# Fitting a minibinder to a Solanum RNase H family protein

The surface we are looking at was largely helical, with greasy methionines, leucines and a tryptophan lying among charged side chains. It belonged to an RNase H family protein from Solanum, and an 83-residue minibinder covered it with two helices. Every structure and outcome here was computed, and none was measured.

Target: MEVMKNFTESQDKRIGSSIEKMGDRDRSDVRGQVYSILESPVFELYTTEQRIKAAMILCKDDKKMELFLRMGEHDRQTMMWMAVHDKL

Starting binder: SNLSPEEKEELREFLREQIIDLEYNLNKAEKRVHKQLKKVGEALAKGDLEAAFENADELEKLVAVFERISRELDKARAALAAV

Computed backbone of the complex, before any changes:
């Protein structure tokens, strides 16, 4: 196996980076997913200010975003509560 | 560089073993986060805010542990790729 120095067609077309990291475009896509979840009806009882605060807290750290995106709906509700109450 | 091919391979093997340990510990840390998250959620569902905040304080610590191990794993993987 190799880091990104193997140069088959899959290397050339699909692999630009040899390590798992977030680039600016990838972070923007992940942040967009977090924003979309926080705007869903699940969170309708939170104010816009609370949703923005949670978005800022979750998106400040790529590891928090990873956790949030892997959670199910009930866990995400708890994470939202945590963010709003400054427990993240 | 100052490392012989044999020394580089020893370093690679050391790093591979570290990565395996970190991956195992990261999986455990994530499971602990999920378990503690359920405790917070259960306390909230019961309206037991004292328990919810106590469990939340512990969850905050567990999230920090997960983040630290995840960053250590990123570093170990980057180091292996550079050898």
């Amino acid at each position: 196996m190799e880091v990104m120095k193997n140069f088959t067609e899959s290397q050339d077309k699909r692999i630009g980076s040899s390590i798992e990291k977030m680039g600016d475009r990838d972070r923007s896509d992940v942040r967009g997913q977090v924003y979309s979840i926080l705007e869903s009806p699940v969170f309708e009882l939170y104010t816009t200010e609370q949703r923005i605060k949670a978005a800022m807290i979750l998106c400040k750290d790529d590891k928090k975003m990873e956790l949030f995106l892997r959670m199910g709906e009930h866990d995400r509700q708890t994470m939202m509560w945590m963010a709003v109450h400054d427990k993240l | 560089s100052n490392l012989s091919p044999e020394e580089k391979e020893e370093l690679r093997e050391f790093l591979r073993e570290q990565i395996i340990d970190l991956e195992y510990n990261l999986n455990k840390a994530e499971k602990r986060v999920h378990k503690q998250l359920k405790k917070v959620g259960e306390a909230l569902a019961k309206g037991d805010l004292e328990a919810a905040f106590e469990n939340a304080d512990e969850l905050e610590k567990l999230v920090a542990v997960f983040e630290r191990i995840s960053r250590e794993l990123d570093k170990a993987r980057a180091a292996l790729a550079a050898v």

The binder's first helix laid L37 against target M71, D75, T78 and M79. Its second ran from target W81 to target K63. Each design added mutations, always in the binder, to the template, meaning the best design up to that point.

## A56I

In the presence of A56I, predicted binding appeared greatly diminished. The alanine, on the second helix, had nestled against target W81, M82 and K87. With isoleucine, no reliable complex emerged, which suggests there was little room for a branched side chain.

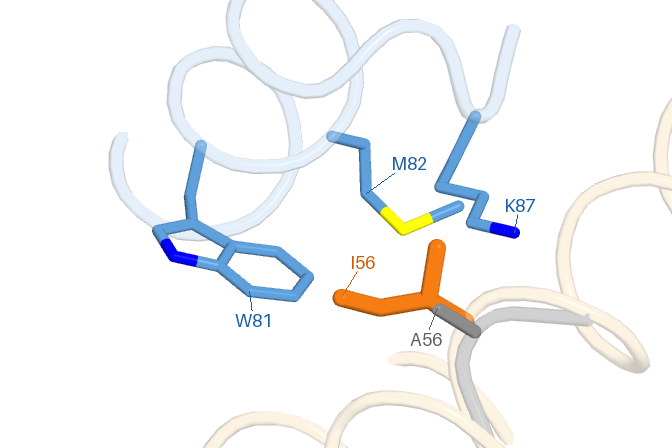
A56I overlaid on the template's pose near target W81, M82 and K87, with the old side chain gray, the new orange and target residues blue. These views use one predicted model apiece and draw its polar contacts as dashes; the description keeps to bonds found in a majority of the models.

## V63F and F66W

Swapping in V63F and F66W gave a stronger predicted binder. On the second helix, V63 had only grazed target L67 and L88; phenylalanine lay against both and reached target K64 and M79. W66 kept the contact with target L67 and added target K63 and K64. The larger rings probably filled open space, outweighing losses that included binder R71's salt bridge to target D61. We cannot divide the credit, and both entered the template.

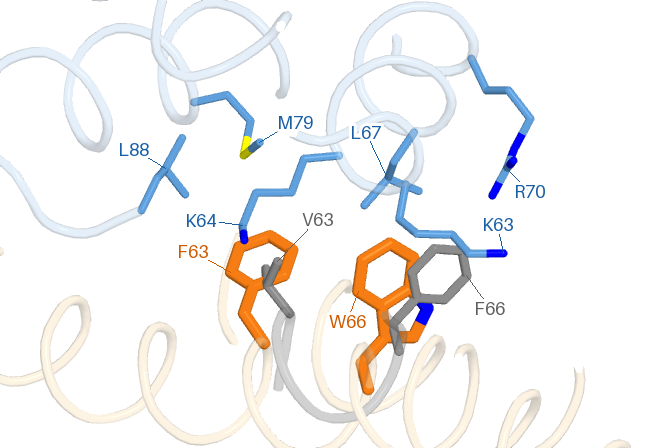
V63F and F66W beside target K63, K64, L67, M79 and L88.

## E30D, F53E and S70D

Carrying E30D, F53E and S70D, the binder was predicted to bind far worse than the template, and its placement became uncertain. E30 had paired with target R70, F53 had rested on target W81, H85 and K87, and S70 had hydrogen-bonded to target K63. Trading a ring for a charge may have hurt, though no mutation was isolated.

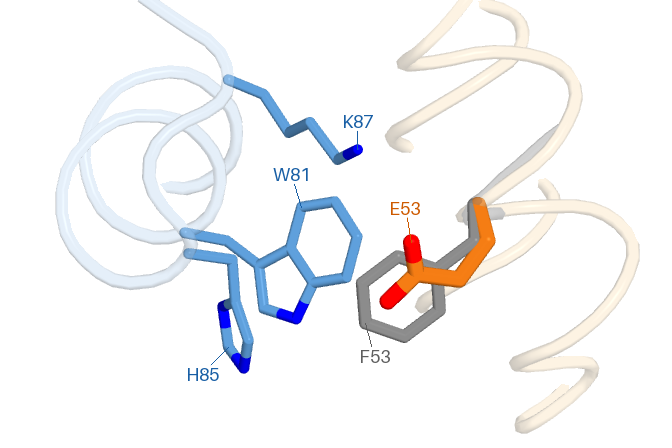
F53E overlaid on the template's pose near target W81, H85 and K87.

## K31R

Following K31R, the binder was expected to bind about as strongly as before. Neither side chain made lasting contact from this first-helix position, so the template kept its lysine.

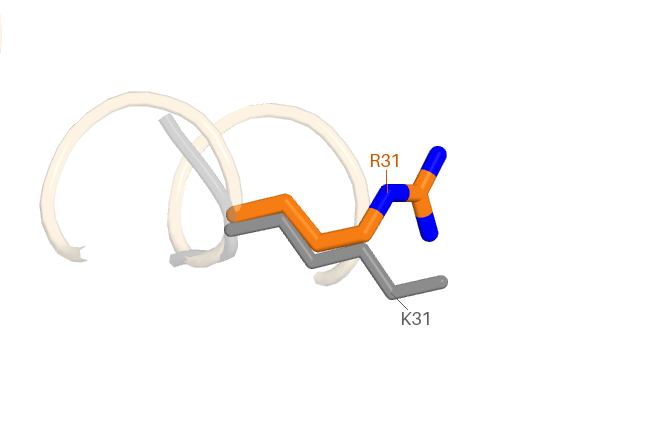
K31R, with the old binder overlaid on the new pose and no target residue near enough to draw.

## L59I, F63N and E67N

With L59I, F63N and E67N present, modelled binding fell sharply, leaving no dependable pose. L59 had touched target M82, and E67 had paired with target K64. Small, polar asparagines presumably replaced neither that charge nor F63's nonpolar bulk.

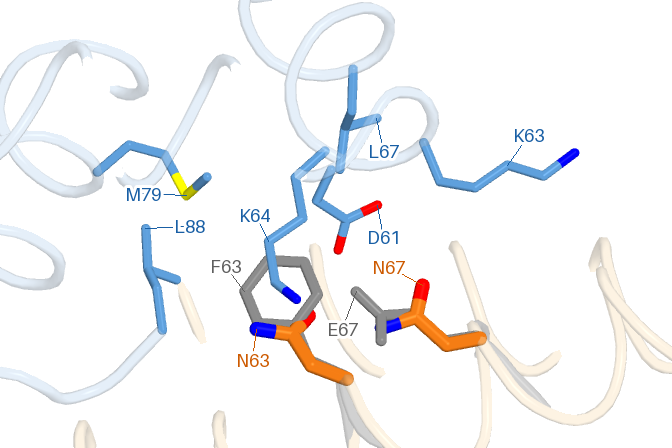
F63N and E67N overlaid on the template's pose near target K64, L67, M79 and L88.

## L37E, L59G and F63G

Swapping in L37E, L59G and F63G left a much weaker predicted binder that could not be placed reliably. All three original side chains had touched target methionines. The glycines probably left gaps and loosened the second helix, while glutamate would have brought a negative charge near target D75.

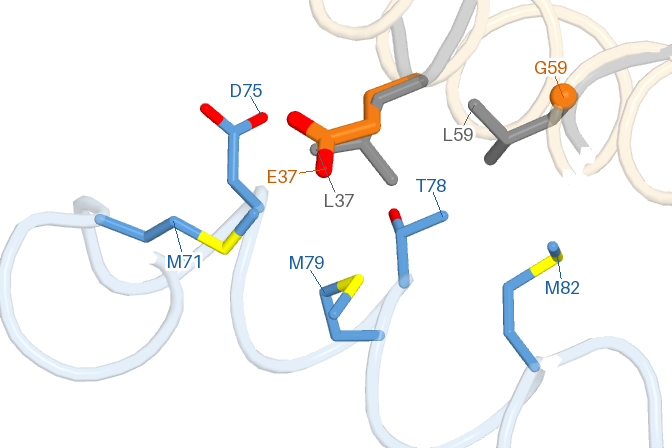
L37E and L59G overlaid on the template's pose near target M71, D75, M79 and M82.

## D57W and W66I

Carrying D57W and W66I, the binder fared far worse in prediction, with no trustworthy complex. Tryptophan could not reproduce D57's salt bridge to target K87, and isoleucine offered less surface than W66 had spread over target K63, K64 and L67. Either could explain the result.

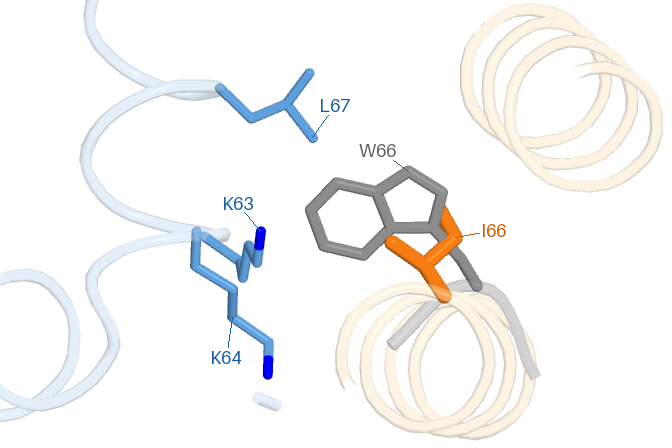
W66I overlaid on the template's pose near target K63, K64 and L67.

## E30K, L37I and F63K

Following E30K, L37I and F63K, the binder was expected to bind much more weakly, and its pose was unresolved. Lysines would have faced like charges, target R70 from position 30 and target K64 from position 63. Isoleucine may also have fitted L37's site poorly.

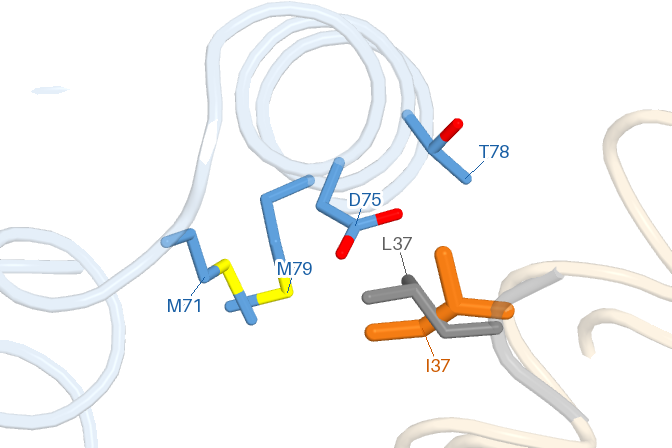
L37I overlaid on the template's pose near target M71, D75, T78 and M79.

## L37V and F53Y

In the presence of L37V and F53Y, predicted binding appeared diminished. Tyrosine kept the phenylalanine's partners, but valine reached only target D75 and T78, losing target M71 and M79. That points to the shorter side chain, although we cannot exclude a cost from tyrosine.

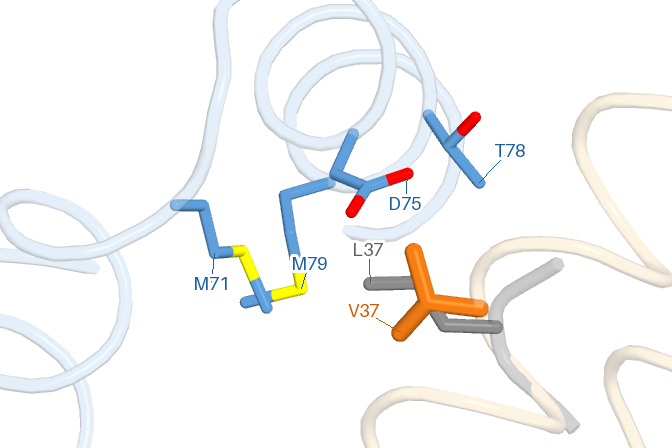
L37V beside target M71, D75, T78 and M79.

## A56I, F63L and S70G

Swapping in A56I, F63L and S70G produced a far weaker predicted binder with no credible pose. Leucine reduced the bulk facing target M79 and L88, and glycine had no hydroxyl for target K63. But A56I had been as damaging alone, so we learn little about its companions.

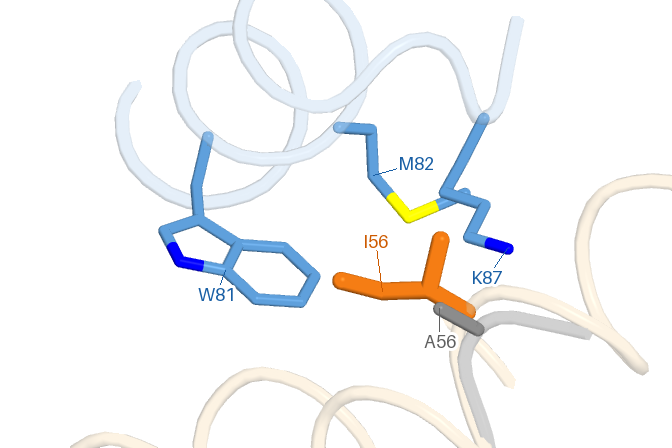
A56I overlaid on the template's pose near target W81, M82 and K87.

## L59I

Carrying L59I, the binder was predicted to bind far worse than the template. Isoleucine still touched target M82, but its neighbours lost contacts: A56 with target W81, E60 with target K87, and F63 with target K64. Gains elsewhere, including a hydrogen bond from binder H34 to target D75, did not compensate. Branching close to the backbone may have shifted how the helix sat.

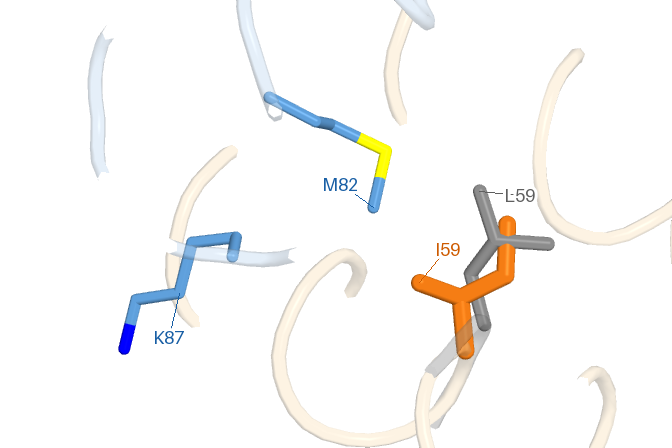
L59I near target M82 and K87, with the old binder overlaid on the new pose.

## L44I

Following L44I, the binder was predicted to bind more strongly. Both side chains met target W81 from the first helix, so the local contacts do not explain it. Farther away, binder E67 regained target K63, and binder R71 formed salt bridges with target D61 and D62, perhaps through a subtle reseating. This became the template.

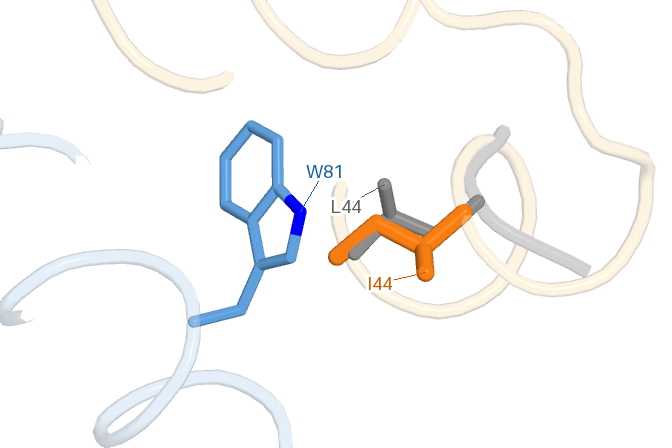
L44I near target W81, with the old binder overlaid on the new pose.

## H34L, I44V and L49K

With H34L, I44V and L49K present, modelled binding appeared enhanced. H34 had brushed target L67 and D75, and leucine brushed target M71 and D75. Valine stayed on target W81, while position 49 had no persistent partner before or after. These contacts offer no clear explanation. All three mutations were carried forward.

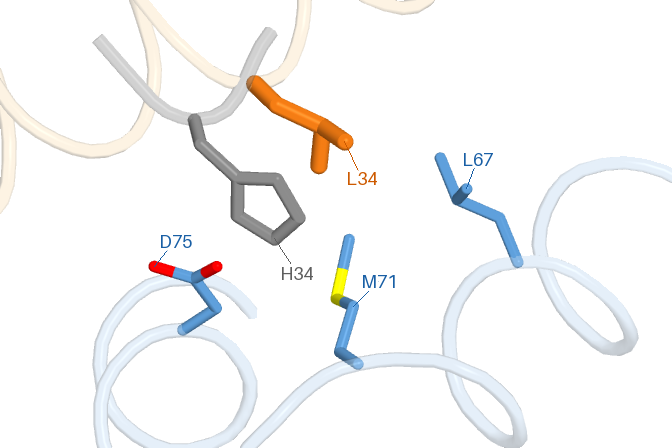
H34L beside target L67, M71 and D75.

## F53D, E60I and W66F

Swapping in F53D, E60I and W66F left a weaker predicted binder. D53 gained a salt bridge to target K87 but gave up target W81 and H85. Position 60 switched from target K87 to L88, and F66 missed target K64. Binder A52 and A56 also left target W81, and binder D57 lost its salt bridge. Uncovering the target's tryptophan plausibly cost more than the new contacts repaid.

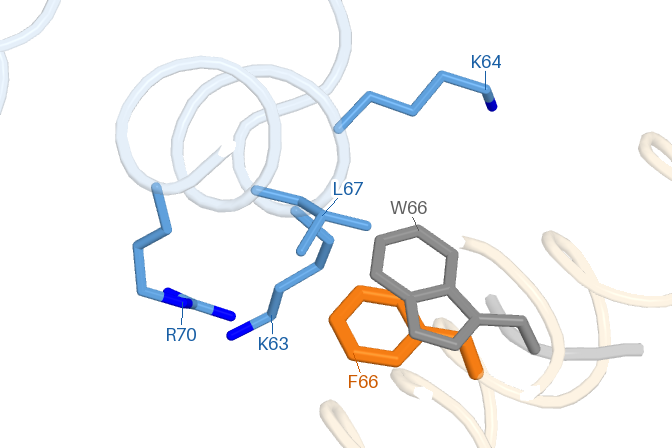
W66F beside target K63, K64, L67 and R70.

## E30K, A56I and L59R

Carrying E30K, A56I and L59R, the binder did far worse than the template in prediction and found no convincing pose. A56I may have sufficed, but lysine also reversed the charge facing target R70, and arginine put a charge where leucine had met target M82.

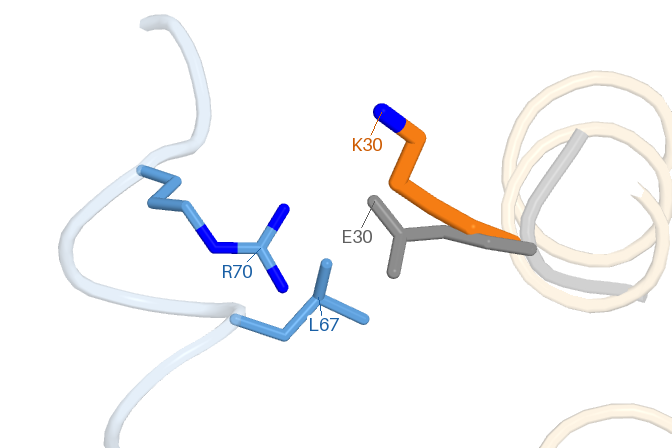
E30K overlaid on the template's pose near target L67 and R70.

## L37E and E60K

Following L37E and E60K, expected binding was much weaker, and the complex was poorly defined. Both mutations risked repulsion: glutamate replaced the leucine beside target D75 and M79, and lysine replaced the glutamate lying against target K87.

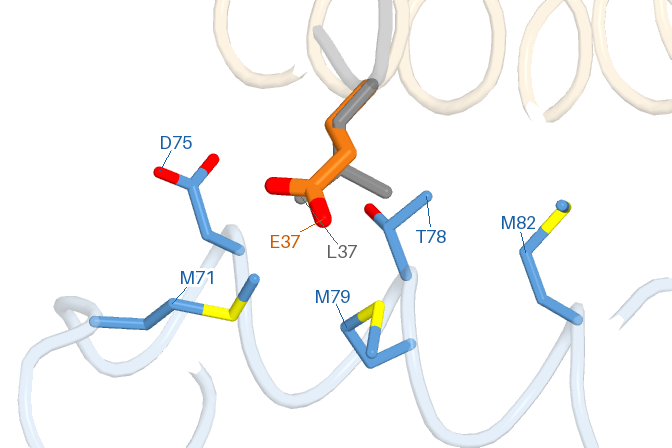
L37E overlaid on the template's pose near target M71, D75, T78 and M79.

## E30D and S70A

In the presence of E30D and S70A, predicted binding appeared diminished. The shorter aspartate still paired with target R70 but no longer reached target L67. Alanine touched target K63 without serine's hydrogen bond, and binder R71 lost its salt bridges to target D61 and D62. Several small losses may have added up.

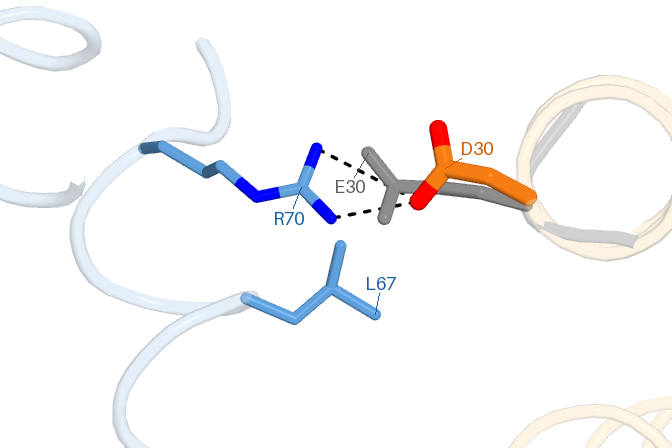
E30D beside target L67 and R70.

## What this target wants

The best design carried H34L, L44V, L49K, V63F and F66W. It was predicted to bind far better than the starting binder, with a confidently modelled interface.

Final binder: SNLSPEEKEELREFLREQIIDLEYNLNKAEKRVLKQLKKVGEAVAKGDKEAAFENADELEKLFAVWERISRELDKARAALAAV

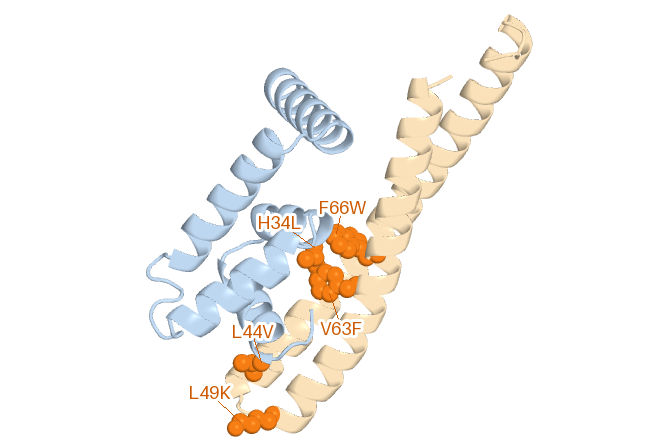
The final complex, with the target pale blue, the binder pale orange and side chains changed from the start as orange spheres.

The predictions favored a closely fitted nonpolar centre. Binder L37 had the reach for target M71 and M79, and L59 suited target M82. Target W81 was covered by V40, a branched residue at 44, small alanines at 52 and 56, and a ring at 53. Large aromatics at binder positions 63 and 66, tested as a pair, suited the area around target K64 and L67.

Around that centre, the favored designs kept complementary charges: binder E30, D57, E67 and D74 faced target R70, K87, K64 and K63, respectively, while binder K38 and R71 faced target acids. Binder S70 added a hydrogen bond to target K63.

The predictions argued most directly against isoleucine at binder position 56 or 59. Less directly, because those mutations came in groups, they argued against shrinking the nonpolar anchors, putting charges in their place, or reversing the charges around them.